Researcher: The target is the TNT domain-containing protein from Listeria fleischmannii.

Target sequence: MQKGIMEPNNGVIIGTEKIIALQRGETFGRIGSNYGKFVAPRGTNSDKLSLASGTDTSIYKEYVVVREIPKVEVADVAPWFDKPGGGKQMLLPQSIDDLLQAGYIREIKK

Starting minibinder: MKRFTVDVVEYKGKKYAFIYDHNSEAGQVFDYKTGELLKNINMYKEYESLLSFFYDVLKELFDN

This is the structural model for those sequences.
Amino acid sequence: MQKGIMEPNNGVIIGTEKIIALQRGETFGRIGSNYGKFVAPRGTNSDKLSLASGTDTSIYKEYVVVREIPKVEVADVAPWFDKPGGGKQMLLPQSIDDLLQAGYIREIKK
Amino acid sequence: MKRFTVDVVEYKGKKYAFIYDHNSEAGQVFDYKTGELLKNINMYKEYESLLSFFYDVLKELFDN
Repeated sequence: MQKGIMEPNNGVIIGTEKIIALQRGETFGRIGSNYGKFVAPRGTNSDKLSLASGTDTSIYKEYVVVREIPKVEVADVAPWFDKPGGGKQMLLPQSIDDLLQAGYIREIKK
Repeated sequence: MKRFTVDVVEYKGKKYAFIYDHNSEAGQVFDYKTGELLKNINMYKEYESLLSFFYDVLKELFDN
């Protein structure tokens, strides 16, 4: 069971990790609830994120950065769940909901 | 933070293996002994804990 799962290093390719600040005007999307912290650049194909098979890709929203967000962890996604990976994973320092309430991001509607 | 949780949960005398992806809030549950995929799962509402969600999944699968 455990041997078939790549858990080391949060599902990312070792050596690709870095910490950045997202600048005003940058965009990203999230598949999942506003309580999550994992996002990807706008329009990233979900197969590049090696998402678990139960994923509902219709739960997708996009956001634009209004105020600089420091301490964002970024890395390249490893292959997993028979998905190729290779996309960019971004881990926000706070949830989408927290960042919306604090005025750091705004949802891109239609 | 950790992207994946892998856990074994006992319910009504049997063990089940869960794989949960914190990115998309989705995952899978397996019969621990046989390895059979029982269900693809998605966290459709807020739960007190991840374990609470896992038990709710098992209740849906096995409670009448």

Modeller: All structures and outcomes here come from comparing computed predictions, and none is measured.

Researcher: Is V6T in the binder harmful or helpful?

Modeller: Neither, apparently, in the prediction. Binder V6, on the first strand, rests against target I5. Threonine is similar in size but more polar, and only grazes target I5 and M6, suggesting this contact matters little. The starting design stays.

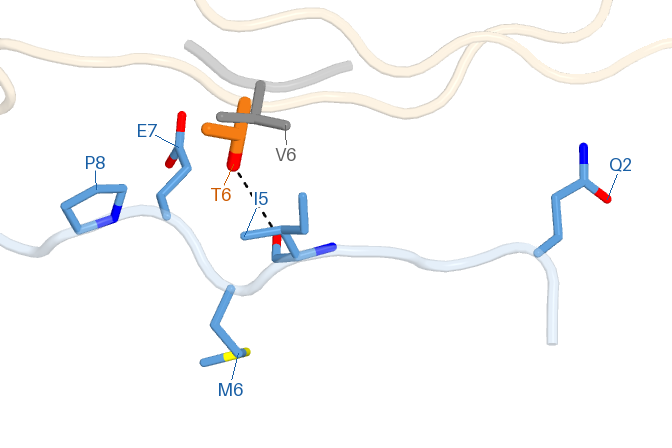
V6T near target I5 and M6, with the old side chain gray, the new one orange and target residues blue. Throughout, dashed lines are the polar contacts of just the one model drawn; a bond that most other predictions lack is treated as absent in the text.

Researcher: Is the D21R mutant predicted to bind more strongly?

Modeller: No, it is predicted to bind far more weakly. Binder D21, on the second strand, touches target A52 and hydrogen-bonds to its backbone. With arginine, the binder has no reliable placement. A long, positive side chain probably cannot replace the short acid here, so D21 stays.

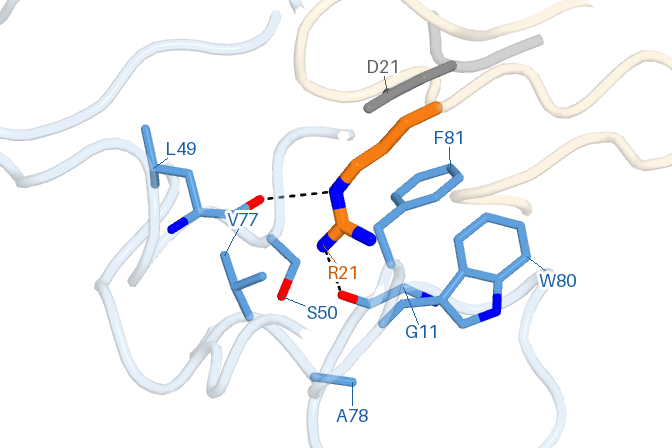
D21R with target L49, S50, W80 and F81.

Researcher: Do K2V and T5E together improve binding?

Modeller: No, predicted binding is neither better nor worse. Lysine and valine at binder position 2 both skim target N10 and F38, while position 5 makes no lasting contact either way. Neither swap is kept.

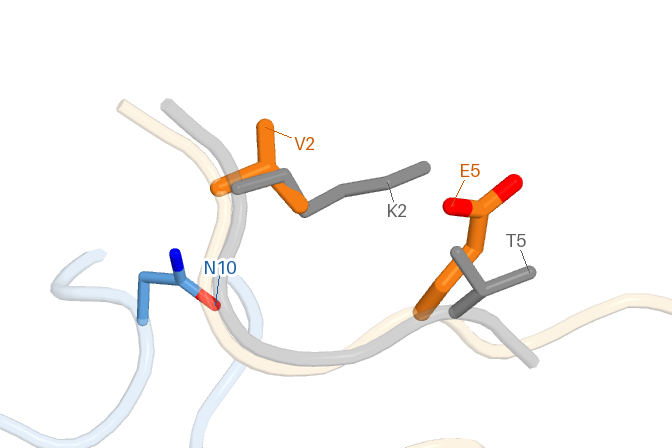
K2V and T5E with target N10.

Researcher: If I introduce A26T, what happens to binding?

Modeller: Predicted binding stays put. Binder A26, on the third strand, lies against target G54 and T55, whereas the larger threonine only brushes T55. Elsewhere, binder D21 loses target A52 while binder N23 gains a hydrogen bond to target Q89. Such changes may cancel out. A26 stays.

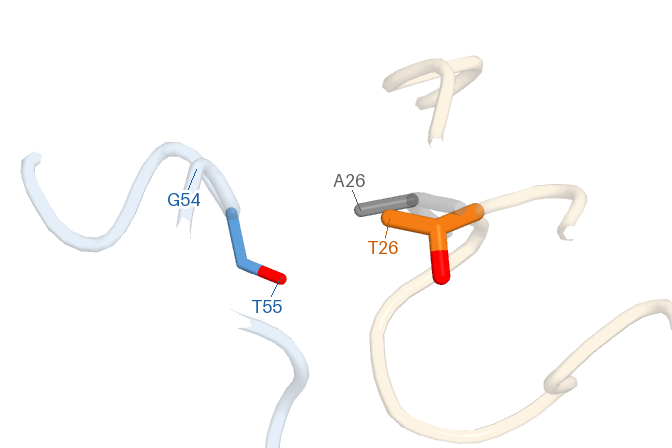
A26T beside target G54 and T55.

Researcher: Does N23F enhance binding?

Modeller: Yes, it enhances predicted binding. Binder N23 sits in a loop, touching target F38 and L51 and hydrogen-bonding through its backbone to target R30. Phenylalanine preserves all that and also reaches target V39 and L49. Its ring probably fills this hydrophobic patch better than a small polar amide. This becomes the best design so far.

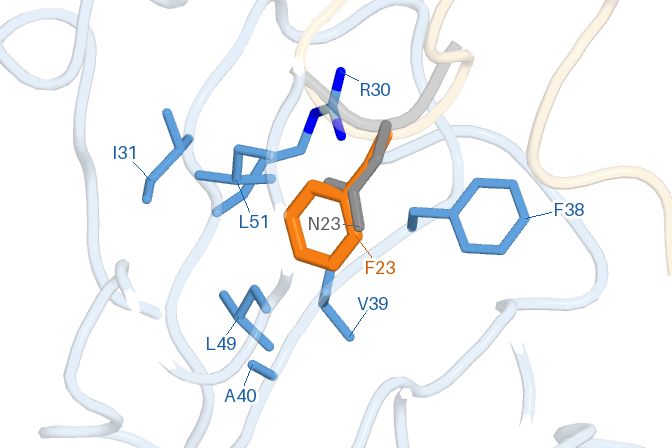
N23F among target R30, F38, V39, L49 and L51.

Researcher: On that design, is I19F with G35Y harmful or helpful?

Modeller: Very harmful, the prediction suggests. Binder I19, on the second strand, leans on target W80, while binder G35 is a loop residue without a steady partner. The mutant has no dependable pose. The new rings might crowd the interface or strain the loop, but their effects can't be separated. Both are dropped.

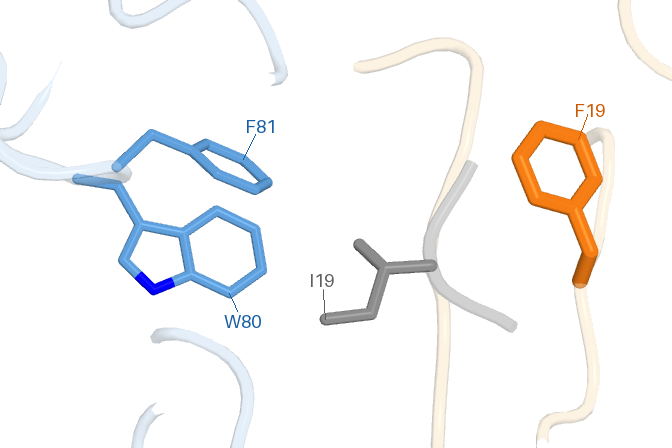
I19F laid onto the earlier design's pose, beside target W80 and F81.

Researcher: Is the mutant with N42I and E46R predicted to bind more strongly?

Modeller: Yes, it appears stronger in the prediction. On the binder's fourth strand, N42 hydrogen-bonds to the backbone of target G54; isoleucine gives that up for light contact with target G54 and D56. Binder loop position 46 lies against target Y35 with either charge. These contacts don't explain the gain, and neither swap can take sole credit. Both join F23 in the best design so far.

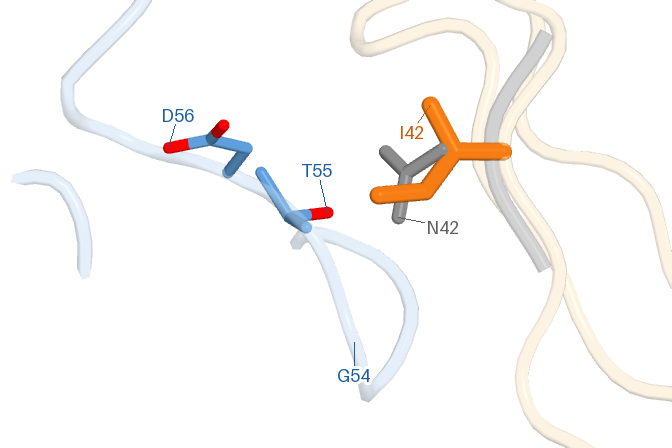
N42I near target G54, T55 and D56.

Researcher: Does Q28V represent an improvement?

Modeller: No, computed binding is about the same. Binder Q28, on the third strand, meets target S53. The shorter valine only grazes target S53, G54 and F81, while binder A26 regains target G54. Glutamine seems dispensable here, but it stays.

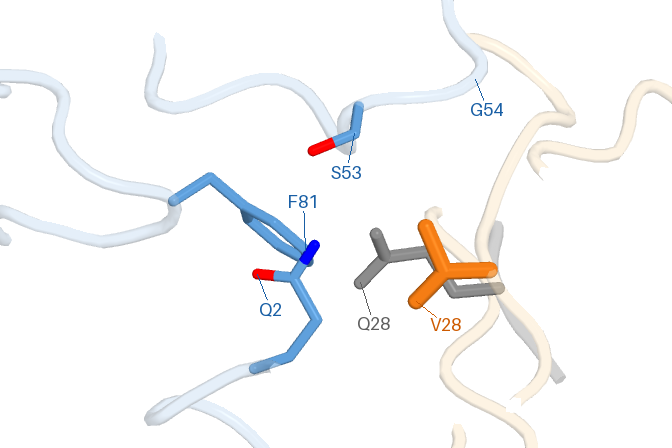
Q28V near target S53, G54 and F81.

Researcher: What happens if I introduce K2P and F4Y?

Modeller: Predicted binding increases. Binder P2 skims target N10 and F38 as lysine does. On the first strand, binder Y4 retains phenylalanine's contacts with target G11, W80 and F81. A backbone hydrogen bond to target N10 goes, and a bond to the backbone of target S50 appears. The added hydroxyl plausibly helps, though proline could also stiffen the loop. Both swaps are carried forward.

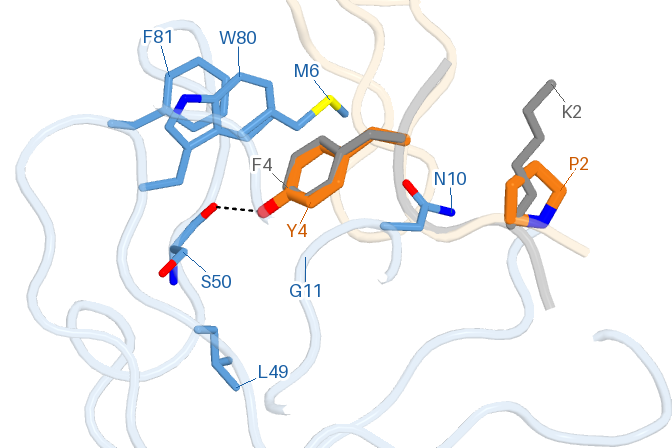
F4Y and K2P with target N10, G11, S50, W80 and F81.

Researcher: Does F23I enhance binding?

Modeller: No, it sharply reduces predicted binding. Binder I23 keeps the backbone bond to target R30 and still touches target F38 and L51, but no longer reaches V39 or L49. Hydrophobicity alone seems insufficient without the ring's reach. F23 stays.

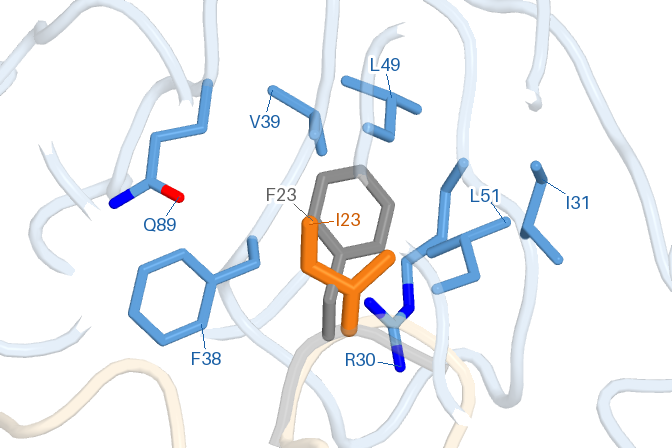
F23I among target R30, F38, V39, L49 and L51.

Researcher: Is H22N harmful or helpful?

Modeller: Neither, going by the prediction. Histidine and asparagine in this binder loop both rest on target F38, so the contact apparently needs no ring. The best design so far keeps H22.

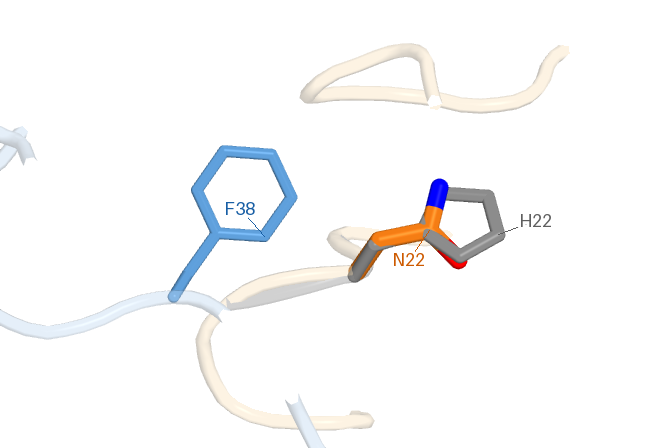
H22N beside target F38.

Researcher: Is the mutant with D21E and R46E expected to bind more strongly?

Modeller: No, it is expected to bind much more weakly. Binder E21 keeps the bond to target A52 and adds contacts with target L51 and F81, while binder position 46 still meets target Y35. However, binder E25 loses its packing against target S33, as does binder A26 against target T55. The longer acid may nudge its neighbours out of place, or losing the arginine may cost something. Neither swap is kept.

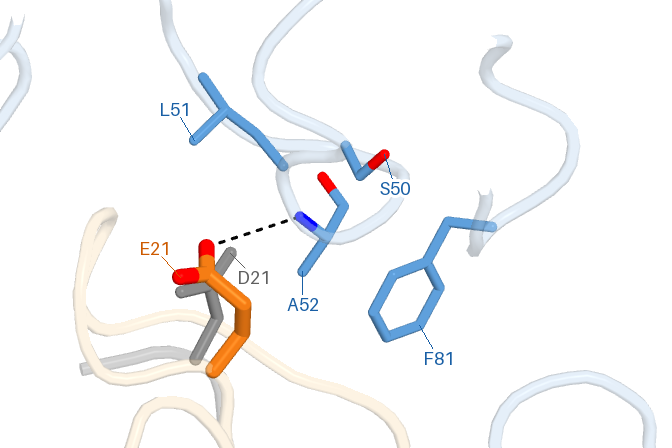
D21E with target S50, L51, A52 and F81.

Researcher: Do E25K and I42F amount to an improvement?

Modeller: No, a large predicted regression. Binder E25, on the third strand, forms a salt bridge with target R30 and hydrogen-bonds to the backbone and side chain of target S33. Binder I42 touches target G54. The mutant cannot be placed with confidence. Lysine facing target R30 would probably be repelled, though the bulkier F42 may contribute. Both swaps are discarded.

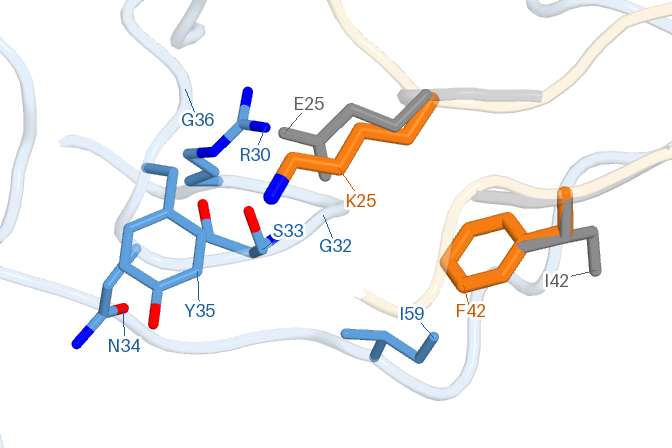
E25K and I42F laid onto the earlier design's pose, with target R30, S33 and Y35.

Researcher: Suppose I introduce E25Y and G35S. What happens?

Modeller: Predicted binding falls steeply. Tyrosine lacks the charge that pairs binder E25 with target R30. Binder G35 now shares a backbone hydrogen bond with target M1, and serine might disfavor that loop shape. No trustworthy pose emerges, so both explanations are tentative. E25 and G35 stay.

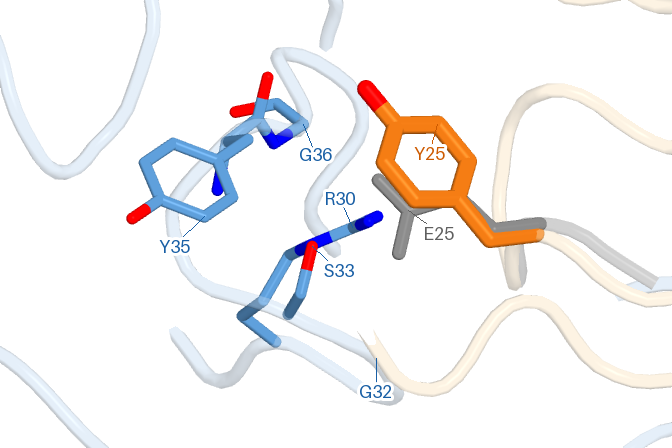
E25Y near target R30, S33 and Y35.

Researcher: Does I19R with Q28Y enhance binding?

Modeller: No, it greatly reduces modelled binding. Binder R19 still touches target W80, adding a salt bridge to target E7 and a hydrogen bond to the backbone of target I5. Binder Y28 presses on target A52, W80 and F81, where glutamine only skims S53 and F81. But the pose shifts: binder R3 and Y4 lose their bonds to target S50, and Y4 leaves target G11. The new contacts seem to displace more valuable ones, and neither swap is kept.

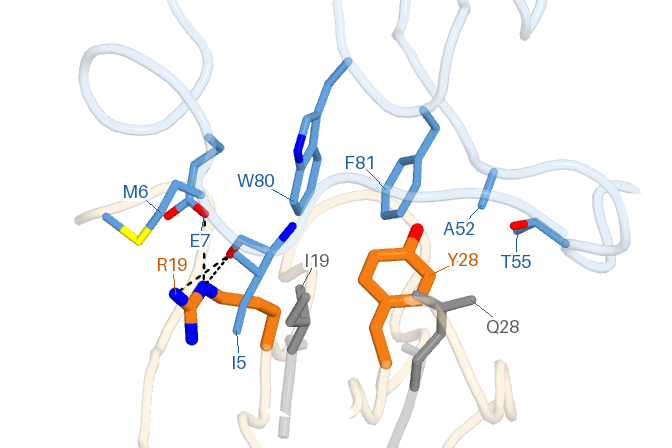
I19R and Q28Y with target I5, E7, A52, W80 and F81.

Researcher: Is R3H harmful or helpful?

Modeller: Very harmful, as computed. Binder loop residue R3 lies against target F38 and hydrogen-bonds to target Q89 and the backbones of target L49 and S50. Histidine retains only the F38 and L49 contacts, and binder M1 also slips off target F38. Arginine's length and multiple hydrogen-bond donors probably matter, so R3 stays.

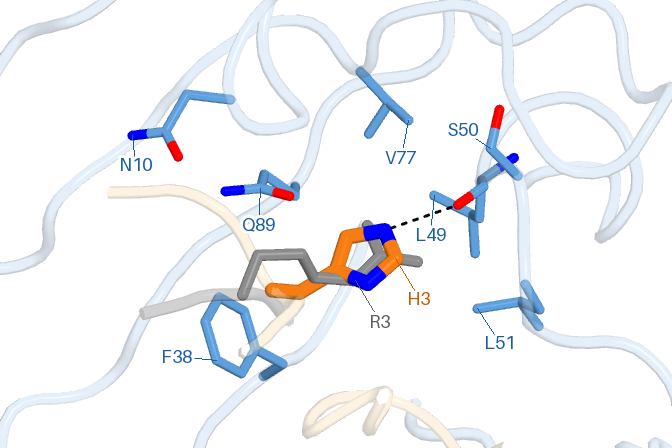
R3H among target F38, L49, S50 and Q89.

Researcher: Is the mutant with Y4P and Q28H predicted to bind more strongly?

Modeller: No, its predicted binding is far weaker. Proline removes the ring that binder Y4 sets against target G11, W80 and F81, along with its hydroxyl, and may distort the strand. Binder Q28 only brushes target S53 and F81, making Y4P the likelier cause, but there is no reliable pose and the swaps come together. Both are dropped.

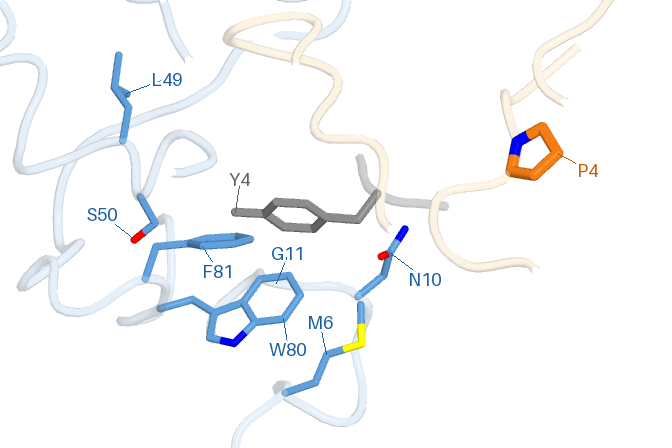
Y4P laid onto the earlier design's pose, near target G11, S50, W80 and F81.

Researcher: Which design is best overall?

Modeller: The one carrying K2P, F4Y, N23F, N42I and E46R. It is predicted to bind far better than the start, with a confidently modelled interface.

Its sequence: MPRYTVDVVEYKGKKYAFIYDHFSEAGQVFDYKTGELLKNIIMYKRYESLLSFFYDVLKELFDN

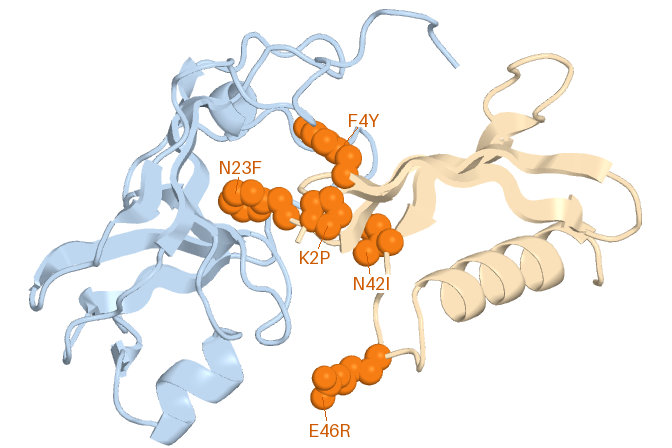
The whole final complex, with the target pale blue, the binder pale orange and side chains that differ from the start as orange spheres.

Researcher: What does this target want from a binder?

Modeller: The predictions favor aromatic rings at binder positions 23 and 4: phenylalanine reaching target F38, V39, L49 and L51, and tyrosine meeting target W80 and F81 while bonding to S50. Around them, they favor arginine at binder position 3 for target L49, S50 and Q89, a short acid at 21 for target A52, and glutamate at 25 for target R30 and S33. The evidence for positions 4 and 25 comes from paired swaps, and binder I42 and R46 are likewise favored as a pair.

Binder positions 2, 5, 6, 22 and 26 appear tolerant of the swaps tried, as does 28 of valine. The predictions argue against shortening binder R3 or F23, putting positive charge at 21 or 25, or placing proline at 4. Extra bulk at 19 and 28, or replacing binder G35, also looks risky, though only paired swaps show it. Added contacts seem to be a poor trade when they disturb the existing hydrogen bonds.